Q: The target is primosomal replication protein N, with this sequence: MTPDADAAAERTSGTGGSNRVRLAGRLIERDALRQTPAGIDVIAFRVLHESQAMEAGGQREVRAEVDAVAFEGQARLLAGCGLDTALAVEGFLCARSRRSKRLVLHVTKLEFSEGD

The starting design is a 68-residue minibinder: QSLEELMAEFYALAERAEDTFHGDLARATARHLREAVEAGESDEELKRVLRIFIGALELEEMRSAEAQ

In silico complex, binder last:
Amino acid sequence: MTPDADAAAERTSGTGGSNRVRLAGRLIERDALRQTPAGIDVIAFRVLHESQAMEAGGQREVRAEVDAVAFEGQARLLAGCGLDTALAVEGFLCARSRRSKRLVLHVTKLEFSEGD
Amino acid sequence: QSLEELMAEFYALAERAEDTFHGDLARATARHLREAVEAGESDEELKRVLRIFIGALELEEMRSAEAQ
């Protein structure tokens, strides 16, 4: 074993955990479908989640509006959706850009609810 | 577009993002993709994944340029 490997592990302590978020909600905002210079389909959108949760022994309402982005086939599916479509998304949180404190959910799984 | 061409484009994008978290992540991910090629993953599946990474990096660049 080398000392450099041990030192590197210590410096990266507390990183490398999971980063997976799953939400159900409604599509409340959707940008137009765009292509990047390389021809990659992309769409930015916003999901409204509302629920109730237990927190510190009390039930409270939860409301969250989450900025999200999808690429390729998922972007094309979202481009065909109307606002207020019920959906579930799963993905990981990223910074919006290098200098931003805002987060965007990068969608890896997308499901549409059919209602009743 | 060939897998080799997509990888070259991805590496060029990752180099432009040199001092960013996304650039470092992209370069580590490219190593994993090359290993997957060596393990026999189909070229078409690897191209699809690589296009998503290219799109994510390009979107970050577009957003950074728009903020200025």
């Amino acid at each position: 074993m080398t000392p450099d490997a041990d030192a590197a592990a210590e410096r990266t302590s507390g990183t490398g955990g999971s980063n997976r978020v799953r939400l159900a909600g409604r599509l409340i905002e959707r940008d137009a479908l765009r292509q990047t210079p390389a021809g990659i389909d992309v769409i930015a959108f916003r999901v409204l989640h509302e629920s109730q949760a237990m927190e510190a022994g009390g039930q409270r309402e939860v409301r969250a509006e989450v900025d999200a982005v999808a690429f390729e086939g998922q972007a094309r599916l979202l481009a065909g959706c109307g606002l207020d479509t019920a959906l579930a998304v799963e993905g990981f949180l990223c910074a919006r850009s290098r200098r931003s404190k805002r987060l965007v959910l990068h969608v890896t799984k997308l499901e549409f609810s059919e209602g009743d | 577009q060939s897998l080799e061409e997509l990888m070259a484009e991805f590496y060029a994008l990752a180099e432009r993002a040199e001092d960013t978290f996304h650039g470092d992540l992209a370069r580590a991910t490219a190593r994993h993709l090359r290993e997957a090629v060596e393990a026999g993953e189909s070229d078409e599946e690897l191209k699809r994944v690589l296009r998503i990474f290219i799109g994510a990096l390009e979107l970050e660049e577009m957003r950074s340029a728009e903020a200025q």

Where does it sit?

A: On a surface of strands and loops. The binder's third helix lies against target Thr36, Ile40 and Phe71 and reaches the target loops at Pro37–Ala38 and Arg96–Arg98. All structures and outcomes here are computed predictions, with no binding measurements behind them.

Q: Each round is compared with the best design so far, the reference. What does M62S do?

A: Binder Met62, in helix 3, rests on target Thr36. The mutation is predicted to destabilize the complex. No reliable pose emerges, so the loss of methionine's nonpolar reach is only a possible cause.

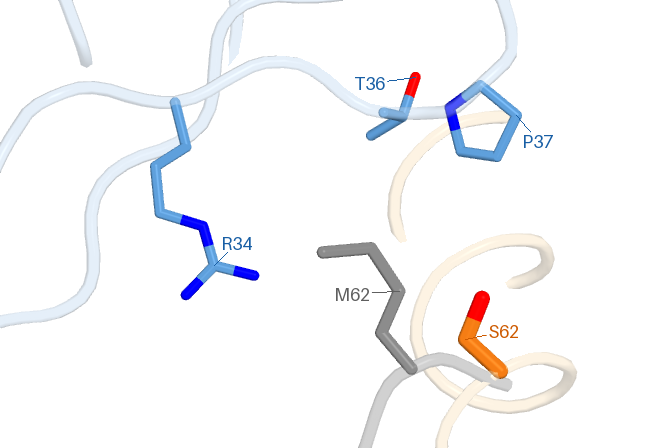
M62S beside target Arg34, Thr36 and Pro37, with the old side chain gray, the new one orange and target residues blue. These views use one predicted model apiece and draw its polar contacts as dashes; some don't hold up in repeat predictions, and the text doesn't count them.

Q: And E60D/M62V?

A: Besides Met62, this changes binder Glu60, which touches target Ser97 and hydrogen-bonds to the Arg98 backbone. Predicted binding is reduced, and the pose is again uncertain. Both shorter side chains may fall short of their partners, but their effects cannot be separated.

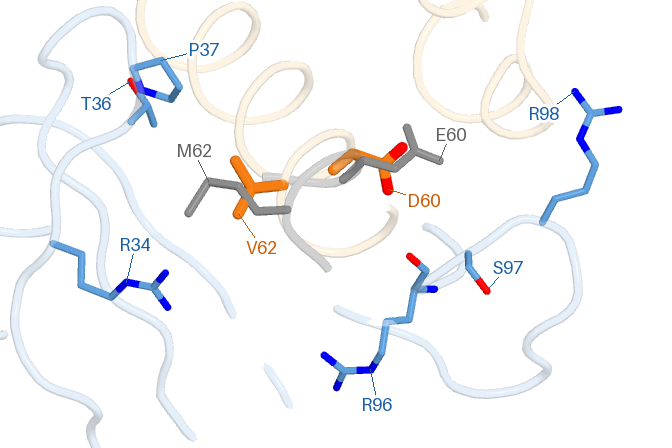
E60D/M62V with target Thr36, Pro37, Ser97 and Arg98.

Q: What about V49L?

A: Binder Val49, in helix 3, has no consistent target contact. The variant is predicted to bind far more tightly and becomes the reference. Leu49 reaches target Thr108 and the pose shifts: binder Leu25 meets target Phe92, and binder Thr20 and His22 gain contacts with the Ser97–Arg98 loop, while contacts with target Arg34, Thr36 and Ile40 are lost. Leucine's extra carbon probably helps the binder settle differently on the strands.

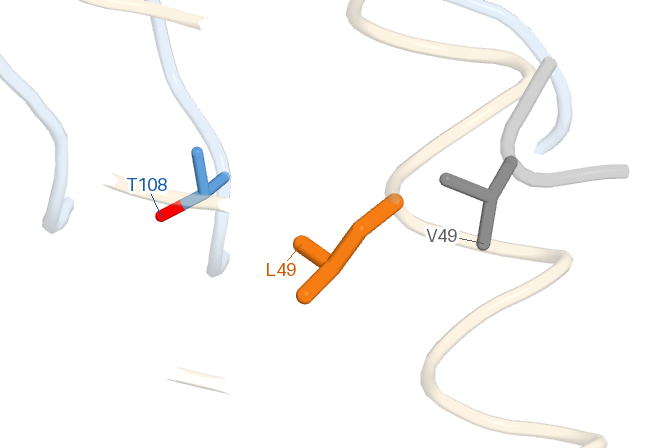
V49L with target Thr108.

Q: How does L25G fare?

A: Binder Leu25, in helix 2, nestles among target Phe92, Cys94 and His106. This variant is a poorer predicted binder. Gly25 only grazes Cys94, and contacts with target Ala95 and Thr108 disappear elsewhere. Glycine likely leaves a hydrophobic patch uncovered and may also loosen the helix.

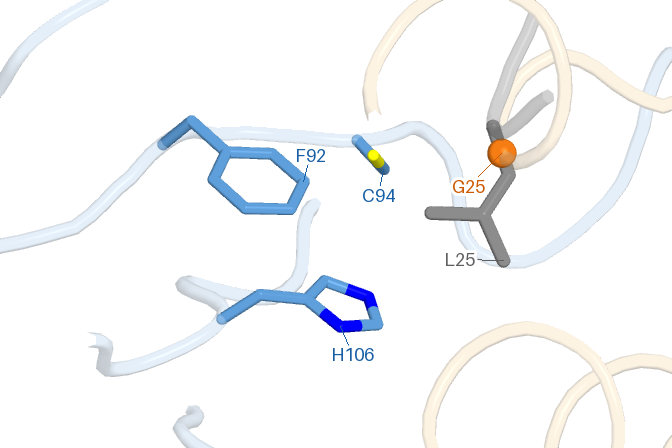
L25G with target Phe92, Cys94 and His106.

Q: What happens with L59Y?

A: Binder Leu59, in helix 3, leans on target Phe71. The mutation is predicted to boost binding greatly and is carried forward. Tyr59 spans target Val42, Val69 and Phe71. Binder Arg51 and Met62 regain target Ile40 and Thr36, though binder His22 loses its loop contacts. The larger ring plausibly covers this nonpolar surface more fully.

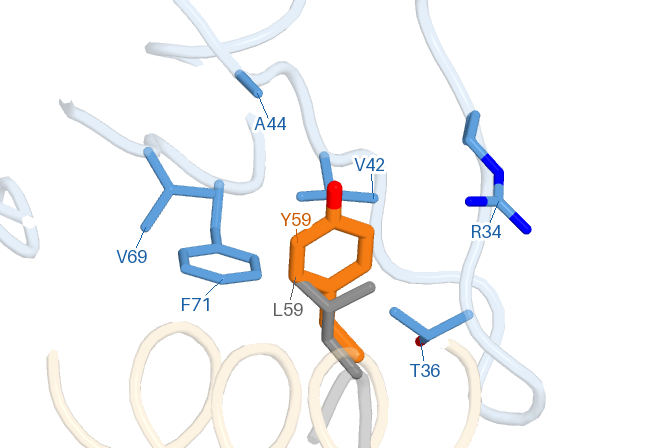
L59Y with target Val42, Ala44, Val69 and Phe71.

Q: And F21E/H32Q?

A: Binder Phe21, in a loop, lies against target Arg98, while binder His32, in helix 2, brushes target Arg20 and Phe92. Predicted binding is improved, and both mutations join the reference.

Glu21 touches target Ser97, makes a backbone-to-backbone hydrogen bond with Arg98 and forms a salt bridge with Arg99. Gln32 hydrogen-bonds to the target Asn19 backbone and rests on Phe92. Binder Asp24 also pairs with target Arg98, while some contacts lapse, including binder Tyr59 with target Phe71. An acid should suit this arginine-rich loop, but neither mutation can take the credit alone.

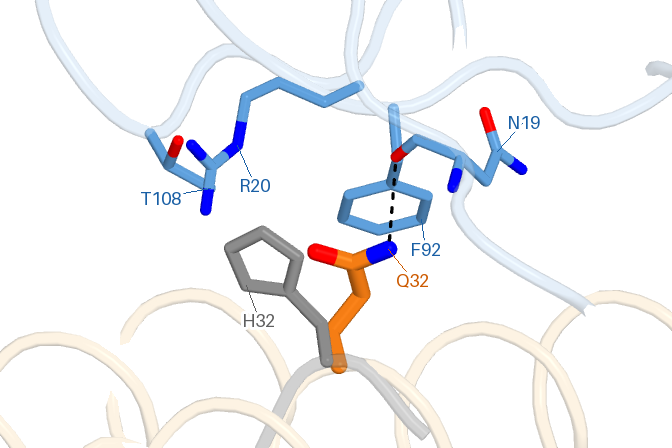
H32Q with target Asn19, Arg20, Phe92 and Thr108.

Q: What does Q32F/G55T do?

A: Binder Gln32 contacts target Asn19 and Phe92, and binder Gly55, in helix 3, skims target Thr36, Ile40 and Phe71. The pair is predicted to destabilize the complex severely. Phe32 trades the hydrogen bond for packing against target Arg20, Phe92 and Thr108. Thr55 presses on Ile40 and Phe71, and binder Ile54 loses Ile40. Threonine may crowd a close approach, though this round alone cannot assign blame.

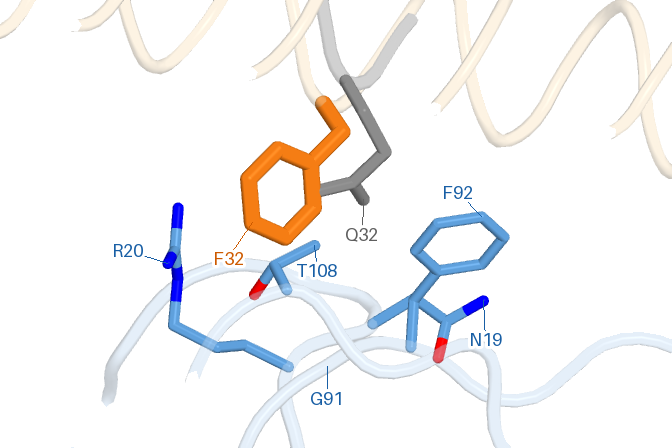
Q32F with target Asn19, Arg20, Phe92 and Thr108.

Q: What about D24E?

A: Binder Asp24, in helix 2, forms a salt bridge with target Arg98. Predicted binding is unchanged, so the reference stays. Glu24 gives up the bridge and lies against target Cys94. Either the new contact compensates or the bridge contributes little.

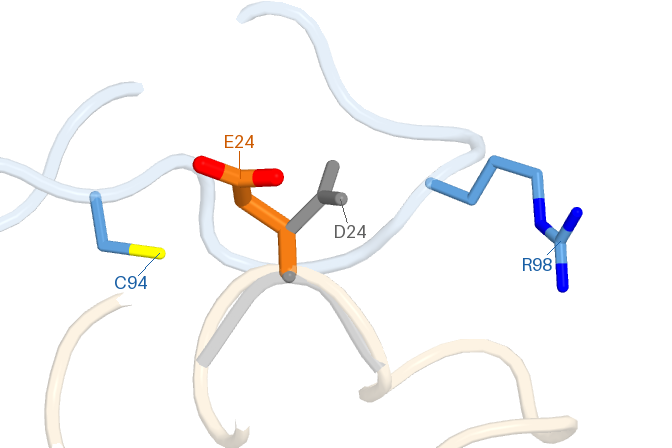
D24E with target Cys94 and Arg98.

Q: And E18L?

A: Binder Glu18, in helix 1, makes only glancing contact with target Arg98. The variant is predicted to bind about as tightly as the reference. Leu18 finds no lasting partner, which suggests a position too peripheral to matter much.

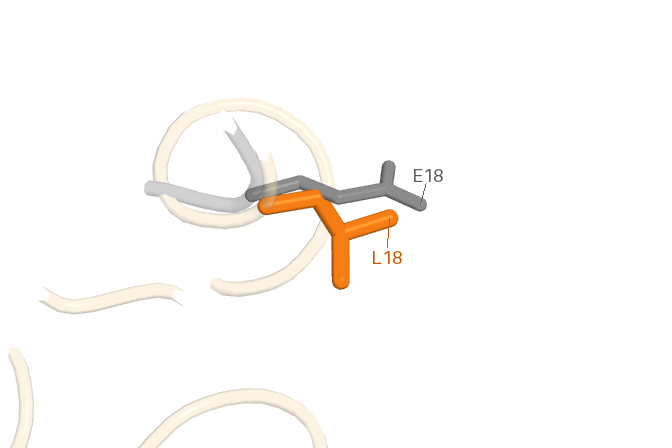
E18L, with no target residue close enough to be drawn.

Q: How does A56G fare?

A: Binder Ala56, in helix 3, sits against target Phe71. There is no clear change in predicted binding. Gly56 just brushes target Phe71 and His106, and binder Glu21 loses its salt bridge. The alanine methyl group appears dispensable.

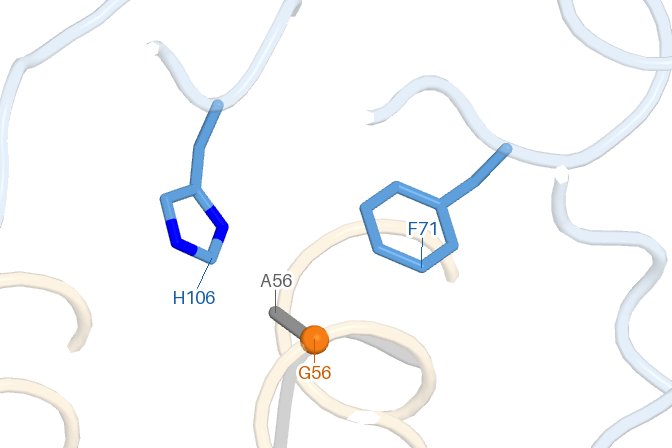
A56G with target Phe71 and His106.

Q: What comes of D24N/R27Y?

A: Both binder residues face target Arg98 from helix 2, Asp24 as a salt-bridge partner and Arg27 as a nearby positive charge. The variant is a comparable predicted binder and is not kept. Asn24 touches target Cys94, Ser97 and Arg98 and hydrogen-bonds to the Ala95 backbone, while Tyr27 has no stable contact. Removing an attraction and a repulsion together may roughly cancel out.

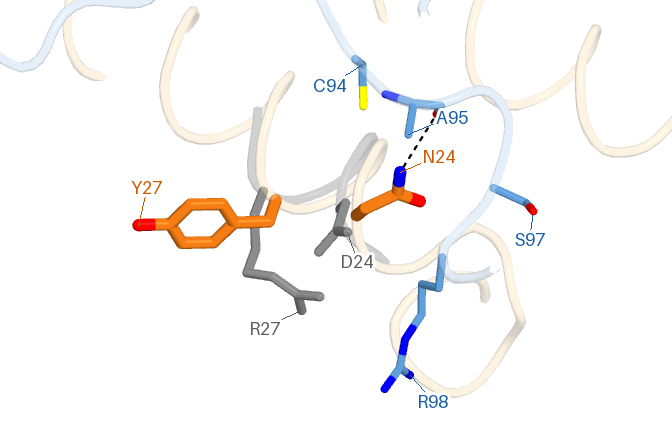
D24N/R27Y with target Cys94, Ala95, Ser97 and Arg98.

Q: What does Q32F do by itself?

A: Binder Gln32 bonds to the target Asn19 backbone and touches Phe92. Predicted binding is essentially unchanged. Phe32 again lies against target Arg20, Phe92 and Thr108, apparently making up for the hydrogen bond. That points to G55T, alone or in combination, as the source of the earlier pair's large loss.

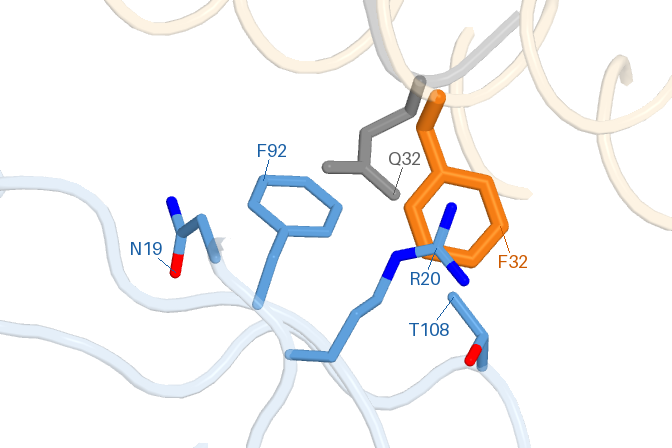
Q32F with target Asn19, Arg20, Phe92 and Thr108.

Q: And R63Q?

A: Binder Arg63, in helix 3, sits near another positive charge, target Arg96. The mutation is predicted neither to boost nor to diminish binding. Gln63 avoids the repulsion and hydrogen-bonds to target Arg34, while binder Arg31 loses its bond to target Gly16. The contacts do not clearly explain why this brings no gain.

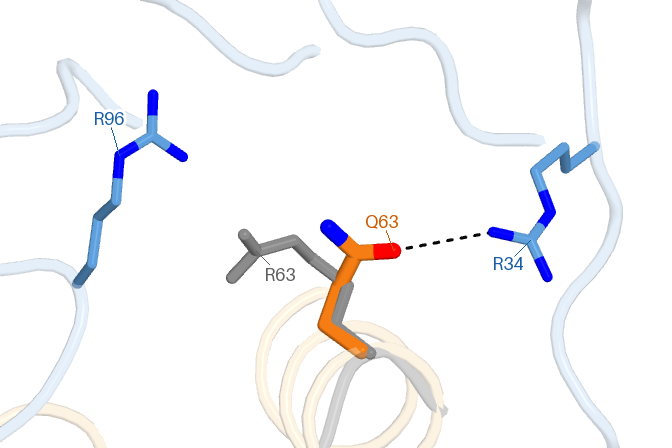
R63Q with target Arg34 and Arg96.

Q: What about A56Y/Y59I?

A: Binder Ala56 touches target Phe71, and binder Tyr59 covers target Val42 and Val69. The variant is predicted to bind far more weakly, with no trustworthy pose. Tyrosine may be too bulky at 56, and isoleucine may cover too little at 59, but neither is tested alone.

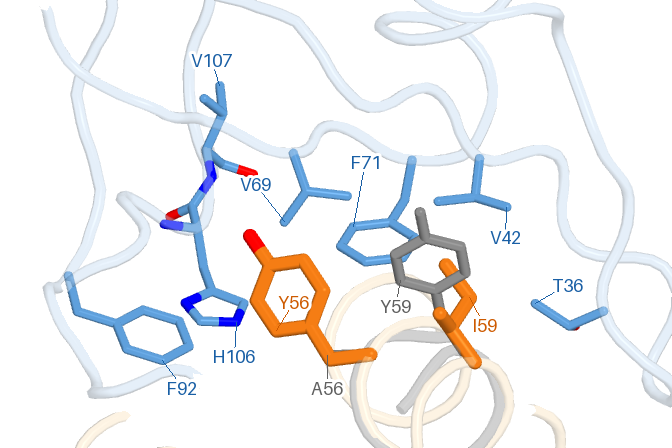
A56Y/Y59I laid onto the reference pose, with target Val42, Val69, Phe71 and His106.

Q: How does T20D/G23S turn out?

A: Binder Thr20, in the loop, and Gly23, in helix 2, both lightly touch target Arg98. Predicted binding is sharply reduced. Ser23 still only grazes Arg98, but binder Asp20 and Glu60 form salt bridges with it in a shifted pose, and binder Glu21 loses its hold on target Ser97, Arg98 and Arg99. The new charge pairs seem to displace a more favorable arrangement, though which mutation drives this is unclear.

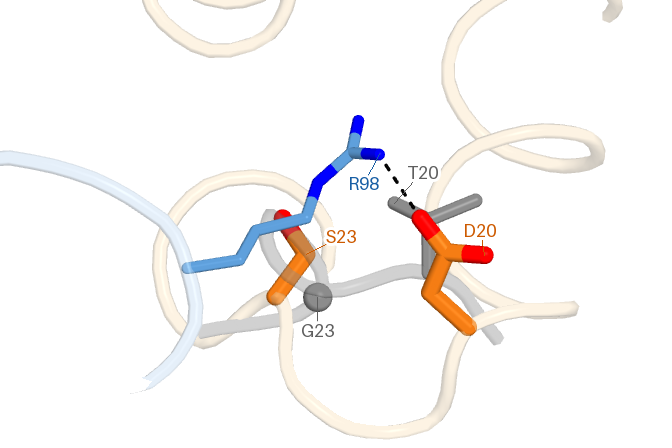
T20D/G23S with target Arg98.

Q: And F53L?

A: Binder Phe53, in helix 3, rests against target Phe92. The complex is predicted to be about as stable as before. Leu53 keeps that contact, although binder Leu49 loses target Thr108. A nonpolar side chain seems sufficient here, aromatic or not.

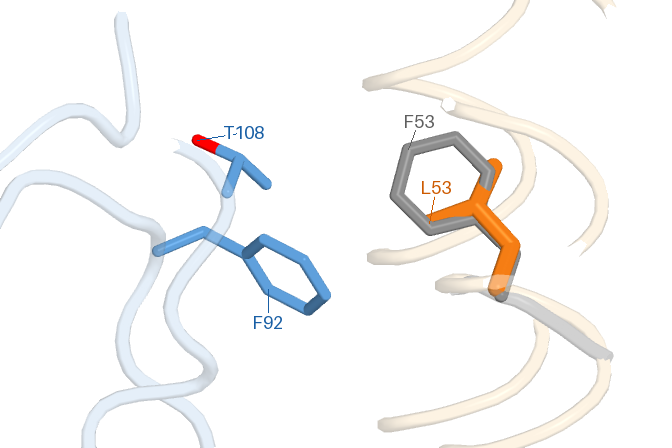
F53L with target Phe92 and Thr108.

Q: What does E58F do?

A: Binder Glu58, in helix 3, lies along target Thr36, Pro37 and Ala38, hydrogen-bonding to Thr36 and the Ala38 backbone. The mutation is predicted to diminish binding greatly. Phe58 touches the same residues but cannot make those bonds, and binder Asp24 loses its salt bridge. Covering the target's polar groups without offering them a partner is the likely cost.

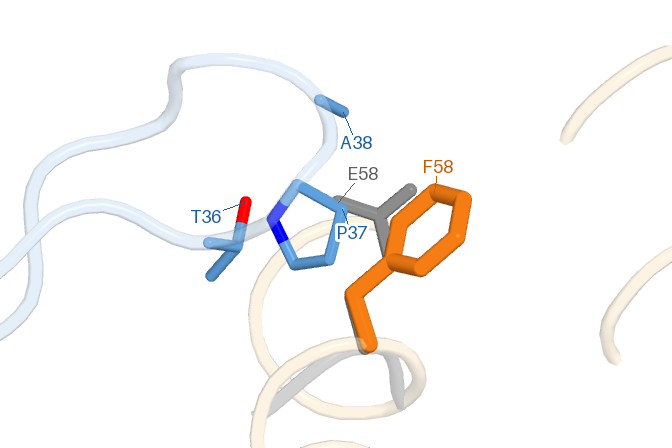
E58F with target Thr36, Pro37 and Ala38.

Q: What about D24E/Y59R?

A: Binder Asp24 pairs with target Arg98, and binder Tyr59 lies over target Val42 and Val69. This is a much poorer predicted binder, and it cannot be placed with confidence. Since D24E alone is neutral, Y59R is the probable cause, presumably because it puts a charge on a hydrophobic patch.

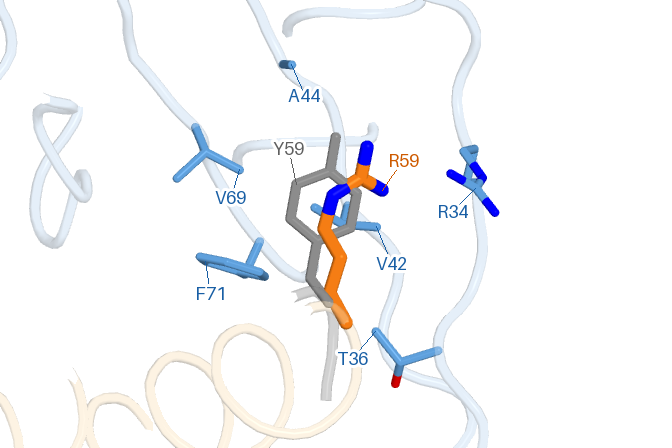
Y59R laid onto the reference pose, with target Val42, Ala44, Val69 and Phe71.

Q: And R31Q/I52Q?

A: Binder Arg31, in helix 2, hydrogen-bonds to the backbone of target Gly16 and Gly17, while binder Ile52, in helix 3, touches target Phe71. Predicted binding stays about level, and the reference stands. Gln31 has no persistent contact, but Gln52 keeps Phe71 and bonds to the target Val107 backbone. The gain may offset the loss, or both may be minor.

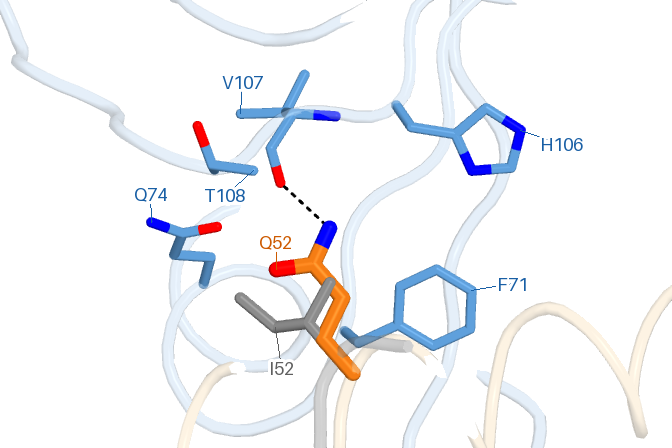
I52Q with target Phe71, His106 and Val107.

Q: Which design comes out best overall?

A: The one carrying F21E/H32Q/V49L/L59Y. It is predicted to bind far more tightly than the start, with a confidently modelled interface. Its sequence is: QSLEELMAEFYALAERAEDTEHGDLARATARQLREAVEAGESDEELKRLLRIFIGALEYEEMRSAEAQ

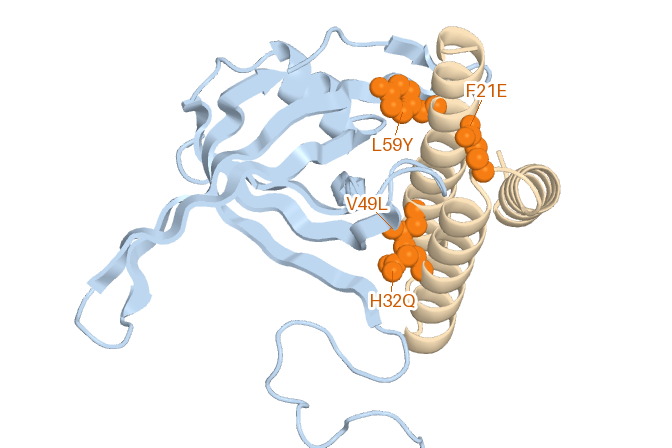
The whole final complex, with the target pale blue, the binder pale orange and the side chains of F21E/H32Q/V49L/L59Y as orange spheres.

Q: So what does this target want from a binder?

A: The predictions favor hydrophobic coverage of its strands: binder Tyr59 over target Val42 and Val69, binder Leu49 against target Thr108, and binder Leu25 among target Phe92, Cys94 and His106. Methionine is also preferred to serine at binder position 62, near target Thr36, at least in the starting design.

Around that patch, they favor well-placed polar groups. Binder Glu58 supplies hydrogen bonds to target Thr36 and Ala38 that an aromatic ring cannot. Binder Glu21 and Gln32, favored as a pair, engage the target's Ser97–Arg99 loop and Asn19, although position 32 also accepts phenylalanine. Binder positions 18, 24, 53 and 63 tolerate the single mutations tried.

The predictions argue against stripping the side chain from binder position 25, putting arginine at 59 or putting phenylalanine at 58. Less directly, the paired mutations suggest keeping binder positions 55 and 56 small where helix 3 passes target Phe71, and avoiding extra salt bridges to target Arg98 that come at the expense of the existing hold on its loop.